# Fitting a minibinder to a NADAR domain

How does a small protein grip a surface where alanine, leucine, methionine and aromatic rings lie among charged groups and exposed backbone? It has to cover the greasy parts without leaving polar atoms stranded from water. That is the problem posed by our target, a NADAR domain-containing protein from Caulobacter sp. FWC2.

Here is the target: MAEIRFYRASEKPYGVFSNLYRREIEFEGDRFMTAEHAYQAGKARKPEVKAWLMAAPSPALLAMAAHGLYYWDVSPGWSKLKFDRMRGVLRAKFTQHPDLAELLLSTGELRLVESATVDSPVNRLWGEVNGVGENTLGIMLMELRTELRRERGGQEILAAE

And here is our starting binder, three helices in 63 residues: DKEWMKEKEEIAIEQVKEKYKGSGDDKLVKKLIKKIKLFAKAYIESQKTGDNTLHKKVFESLQ

Predicted complex (target, then binder):
Amino acid sequence: MAEIRFYRASEKPYGVFSNLYRREIEFEGDRFMTAEHAYQAGKARKPEVKAWLMAAPSPALLAMAAHGLYYWDVSPGWSKLKFDRMRGVLRAKFTQHPDLAELLLSTGELRLVESATVDSPVNRLWGEVNGVGENTLGIMLMELRTELRRERGGQEILAAE
Amino acid sequence: DKEWMKEKEEIAIEQVKEKYKGSGDDKLVKKLIKKIKLFAKAYIESQKTGDNTLHKKVFESLQ
């Protein structure tokens, strides 16, 4: 099969690619339970909104709460800022956890797809629904895979000298 | 949004059950599941009315 499809964090082995997968991440001086927490922390316009979001007992509940924010609680420029933030969060996740980095690298050149079930604008932006969508999360994971591979290759060259 | 929210509700329930698996806190787990369902309902109502006061209030009670 030319691609790997993932969605629920509970799926094996690729559920770990879900932003809802429980694995602590240090990002911007804070520790977060999941990538979703680290990502959504940037959406909060004020510290009290951030604290409110971060108190969620699960990443899915955090996602629900963040989705319900009105514009006055959302960081200015979030519609554009969120993409670079997601890239940074994903890099932190996979560089801080060698087992996750190895799994990501093990996917070789296969296309990675967040394959959501519910058709919605959010799911079409970050993934695909019935093969249709931007698959932004999958693309960012593949970009990170390439970056990590190149960094490993560069380290090997330096070590051989 | 309604179907998306329903799916997130299901996932949140799954995550709470996983977090407290084997803890002996069955009453807490049942209470949290009820509040997750109320949260999802309040979210749907807020989209109809444009008022998220109940939504935020319910979320805070899950603390």

The structures are all modeled, so take every effect on binding as a prediction rather than a measurement. Each step makes one or two swaps in the parent sequence, meaning the best binder so far.

## The third helix and the first

We begin with E10Q and F59M together. Binder E10 only grazes target R8, while binder F59 rests against target W52, L53, A56, L61 and A65. The predicted effect on binding is about neutral, and the parent sequence stays. Q10 has no lasting contact, and M59 keeps target W52 and A56. A flexible hydrophobic side chain seems a passable substitute for the ring, at least in this pairing.

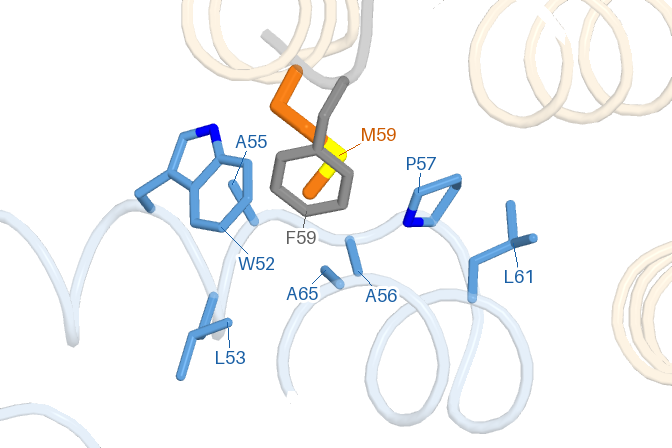
F59M beside target W52, A56 and L61, with the old side chain gray, the new one orange and target residues blue. The close-ups each come from a single predicted structure, whose polar contacts are dashed; the text goes by what most predictions agree on, which may be fewer bonds.

Next is Q15E, on the first helix. The glutamine lies against target S58 and P59, hydrogen bonding to S58 and the backbone of A60. Following this swap, the complex shows greatly improved predicted binding, and we carry E15 forward. The glutamate keeps those contacts and also packs against target A60, while binder E60 and Q63 gain hydrogen bonds to target W52. A target helix begins here, and a negative charge probably suits its exposed backbone NH groups.

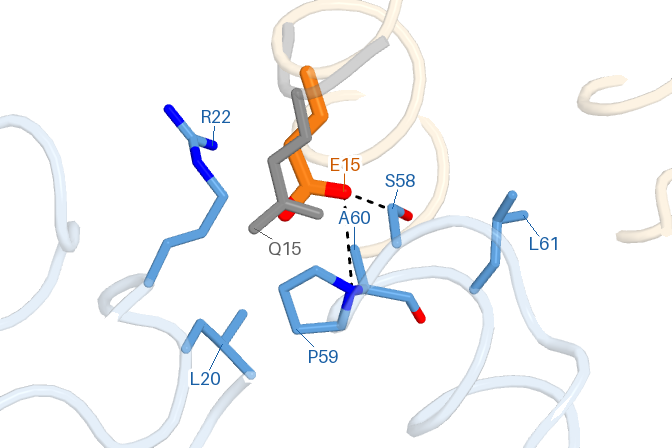
Q15E beside target S58, P59 and A60.

Now F59A removes the ring that, in this parent sequence, touches target W52, A56, L61 and A65. The variant is expected to bind less tightly. Alanine merely brushes target W52 and A55, presumably leaving the hydrophobic patch poorly covered.

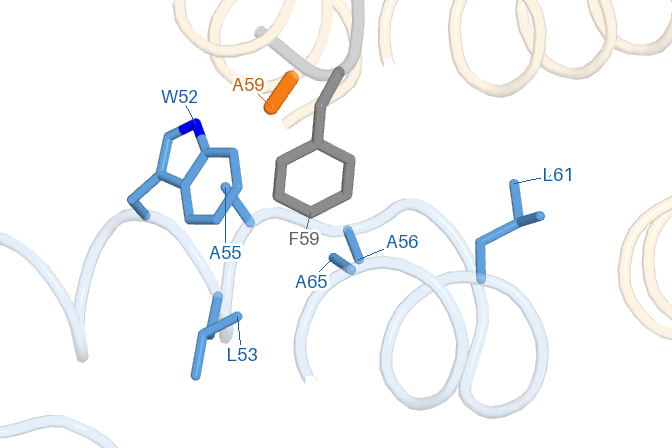
F59A with target W52, A55, A56 and L61.

Take I36L with K56S. Binder I36 touches target L61; binder K56 leans on target W52 and forms a salt bridge with D73. The computed effect is strongly unfavorable for binding. L36 retains target L61 and adds P57, but S56 loses the salt bridge and hardly reaches target W52. Losing the lysine is a plausible cause, though this step cannot separate the swaps.

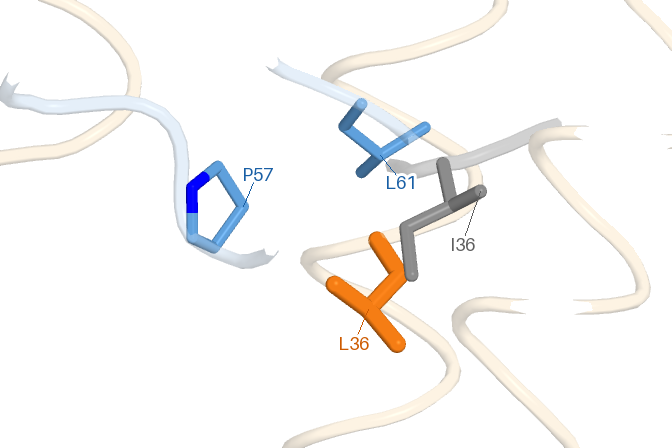
I36L beside target P57 and L61.

What about E60Y? The glutamate both touches target W52 and hydrogen bonds to it. After the swap, modeled binding is severely impaired. Tyrosine still lies against the tryptophan, but the hydrogen bond is gone, suggesting that contact alone is insufficient here.

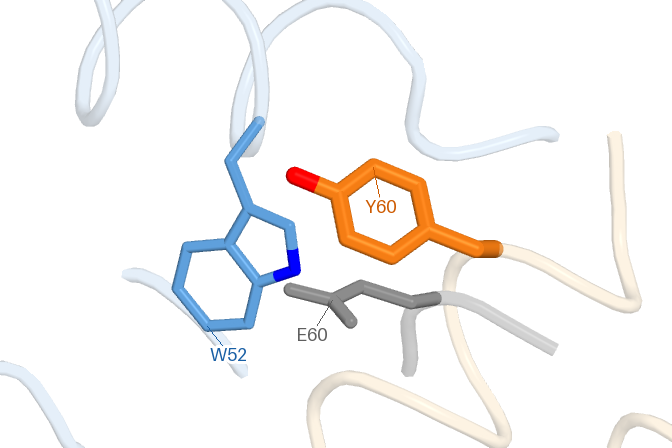
E60Y beside target W52.

With F59K, we return to the ring sitting among target W52, A56, L61 and A65. This variant is predicted to bind more weakly than the parent sequence. Lysine finds no stable partner, and the binder shifts on the target. A charged tip is probably costly to bury among these nonpolar side chains.

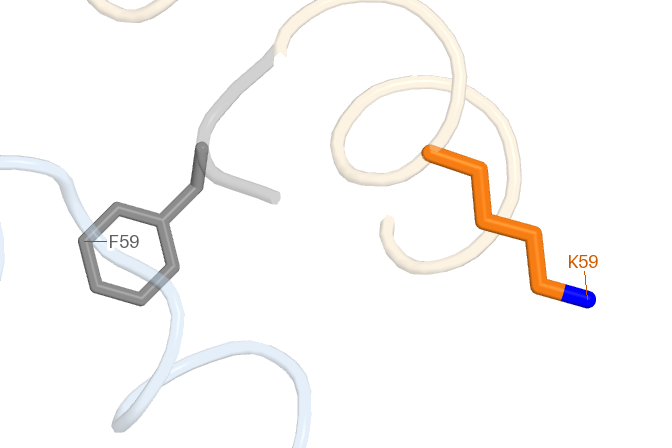
F59K, with the old binder laid onto the new pose and no target residue close enough to draw.

## Around target M64 and W52

On the first helix, K8M replaces a lysine that rests on target M64. The predicted effect is favorable for binding, and M8 joins the parent sequence. Methionine keeps target M64 and also reaches A60. It offers similar length without the charge, which likely suits these nonpolar neighbors.

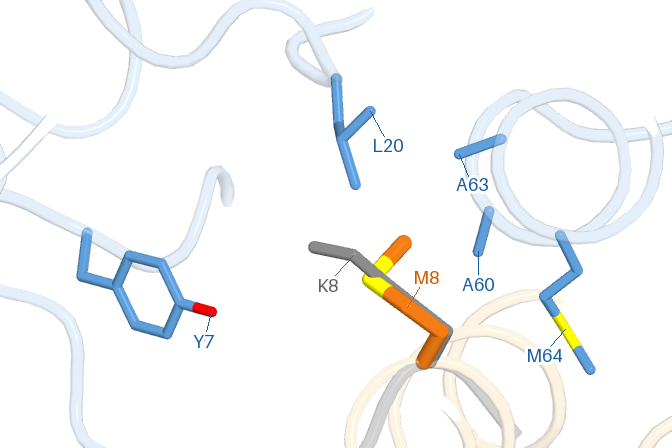
K8M near target A60, A63 and M64.

E60K reverses the charge of the binder residue hydrogen bonded to target W52. Following this swap, the complex shows much poorer computed binding. Lysine makes no persistent target contact. Glutamate can accept a hydrogen bond from the tryptophan's ring NH and lysine cannot, so, as with tyrosine, the missing bond may explain the loss.

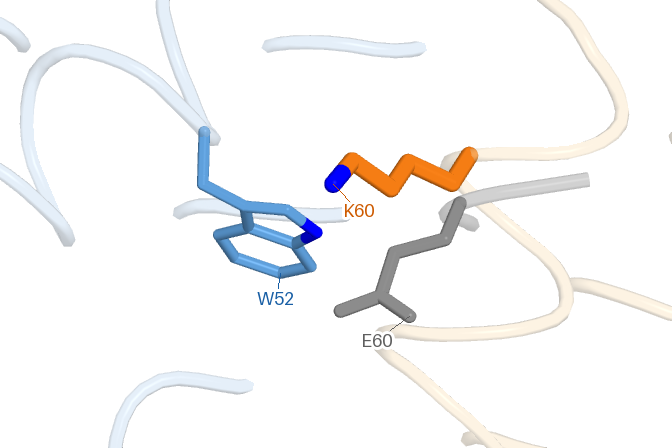
E60K beside target W52.

F59W enlarges the binder ring, which now contacts target W52, A56 and A65. The variant is expected to bind far less tightly. Yet tryptophan keeps those partners, adds target L61 and hydrogen bonds to the backbone of target W52. Elsewhere, binder E15 loses its hold on target A60. Perhaps accommodating the bigger ring disturbs the fit across the interface.

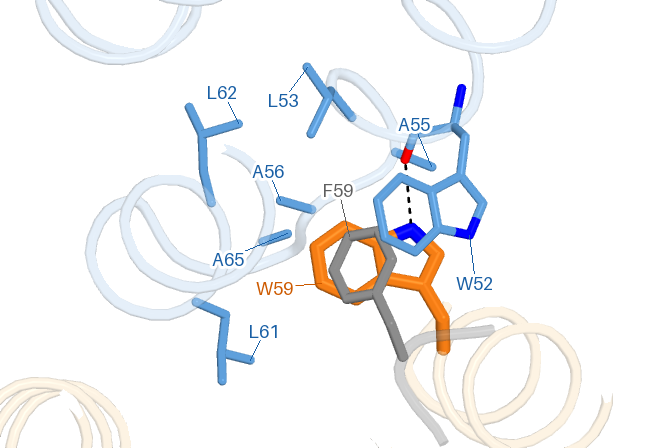
F59W among target W52, A56, L61 and A65.

F59Y adds just a hydroxyl to that same ring against target W52, A56 and A65. Its modeled effect on binding is strongly unfavorable. Tyrosine keeps those contacts, reaches target L53 and L61, and hydrogen bonds to the backbones of L53 and A56. These local gains don't explain the result. The hydroxyl may be awkward to bury, and contacts do slip elsewhere, including binder M5 against target H67.

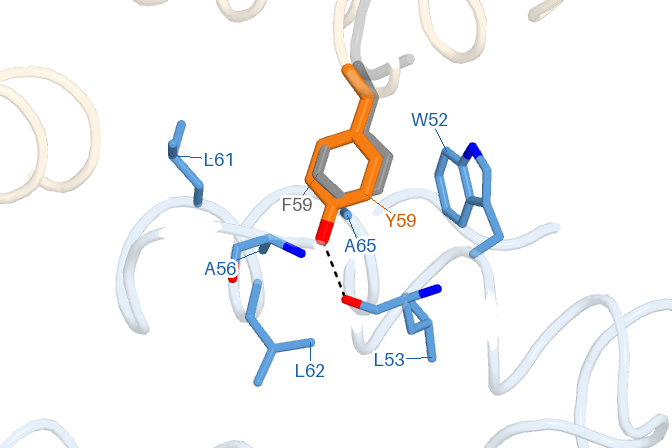
F59Y among target W52, L53, A56 and L61.

## The target's loops and H67

Now we pair E7L with F39L. Binder E7 touches target Y7 and V118 and hydrogen bonds to Y7 and T117; binder F39 covers target L61, M64 and A65. With both swaps, the complex shows improved predicted binding, and both enter the parent sequence. L7 still meets target Y7 and V118, without the hydrogen bonds, and L39 touches only target M64. Binder E10 also gains a salt bridge to target R8. Nonpolar contact may be enough at binder position 7, but we cannot credit either leucine alone.

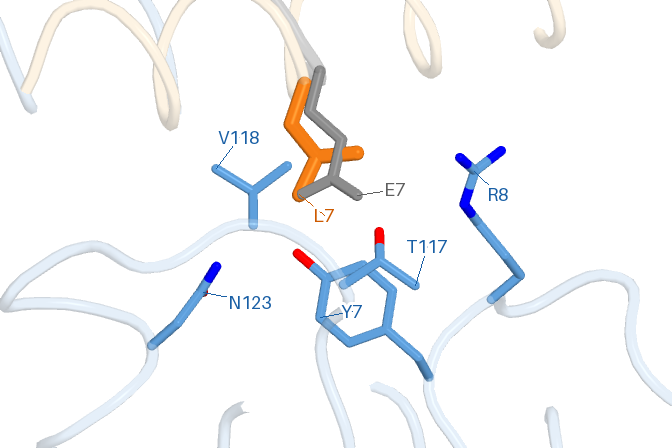
E7L near target Y7, T117 and V118.

Consider W4F with K56Y. Binder W4 spans target A63, H67, S120 and V122, while binder K56 touches target W52 and pairs with D73. By prediction, this variant should bind less tightly. F4 keeps only target H67 and V122. Y56 contacts target W52, L69 and Y70, hydrogen bonding to D73 and the Y70 backbone. The smaller ring at position 4, the lost salt bridge, or both could be responsible.

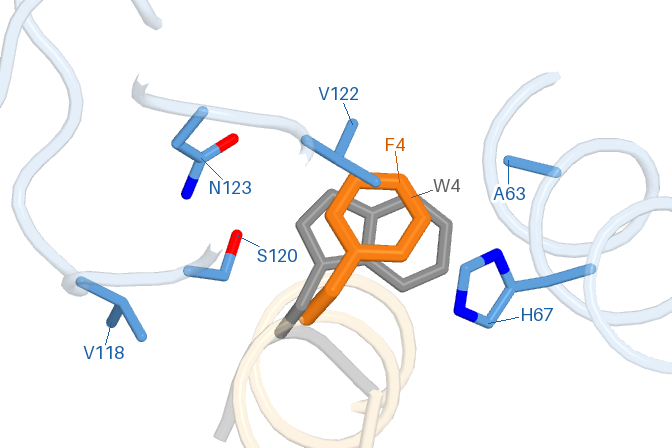
W4F among target A63, H67, S120 and V122.

L7Q and Y43M also come together. Binder L7 lies against target Y7 and V118, and binder Y43 against target H67 and G68. The computed effect is heavily unfavorable for binding. Q7 keeps its neighbors and restores hydrogen bonds to target Y7 and T117, while M43 moves to target M64 and A65. Binder E10 loses its salt bridge, and E15 its bond to target A60. Either swap might have unsettled the first helix.

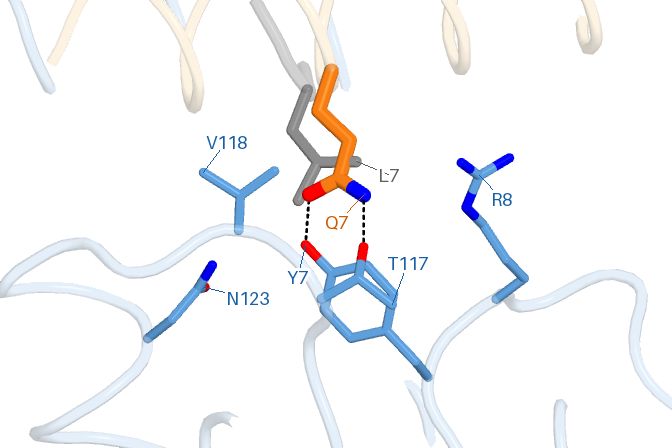
L7Q near target Y7, R8, T117 and V118.

## Toward the binder's ends

Q63L changes the binder's C-terminal residue, which touches target A55 and hydrogen bonds to the backbone of W52. Following the swap, predicted binding is sharply impaired. Leucine keeps target A55, but its side chain cannot make the hydrogen bond, which probably helps secure this end of the binder.

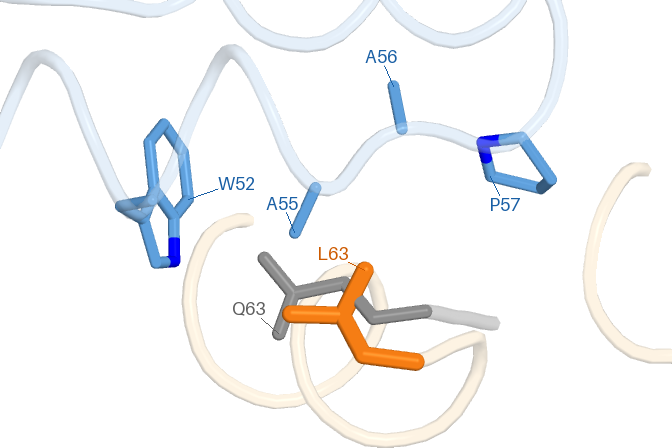
Q63L beside target W52 and A55.

Near the other end, M5I replaces a methionine lying across target M64 and H67. The variant is expected to bind much more weakly than the parent sequence. Isoleucine reaches only target M64, and the binder loses hydrogen bonds to target G68 and Y70. A shorter side chain, branched near the backbone, seems unable to span the same surface.

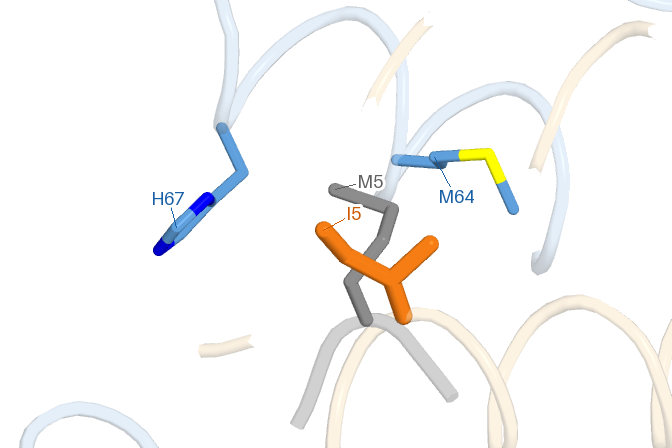
M5I beside target M64 and H67.

Now combine E14G and E60I. Binder E14 forms a salt bridge with target R8, and binder E60 has its hydrogen bond to target W52. The predicted effect on binding is strongly unfavorable. Neither replacement stays in touch with the target, and glycine may also loosen the first helix. This agrees with the other swaps at position 60, although the blame could be shared.

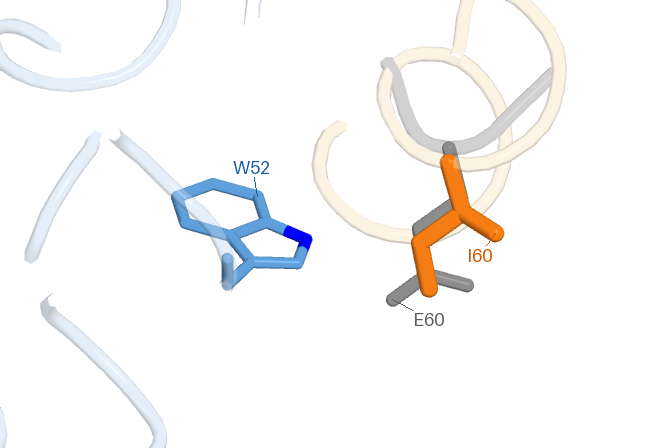
E60I beside target W52.

## The whole interface

The best design carries E7L, K8M, Q15E and F39L. It is predicted to bind far better than the start, with a confidently modeled interface.

Here is its sequence: DKEWMKLMEEIAIEEVKEKYKGSGDDKLVKKLIKKIKLLAKAYIESQKTGDNTLHKKVFESLQ

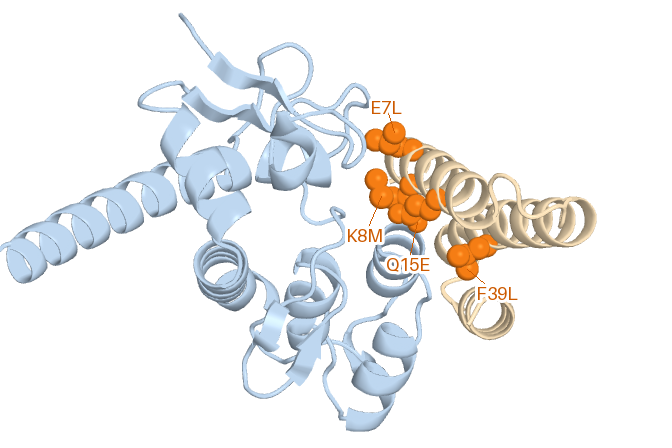
The final complex, with the target pale blue, the binder pale orange and side chains that differ from the start as orange spheres.

So what does this target want? On the binder's first helix, the predictions favor glutamate at 15, facing target S58 and the A60 backbone, and long, flexible methionines at 5 and 8, over target M64. Paired swaps give less certain support to leucines at 7 and 39, and to keeping binder W4 and Y43 against target H67, binder E14 beside target R8, and binder K56 beside target D73.

Around target W52, the predictions favor a medium-sized hydrophobic side chain at binder position 59: phenylalanine, with methionine apparently tolerated. They also favor hydrogen bonding partners nearby, glutamate at 60 and glutamine at 63. They argue against a tiny, charged, bulkier or hydroxyl-bearing residue at 59, against isoleucine at 5, and against giving up either hydrogen bond to target W52.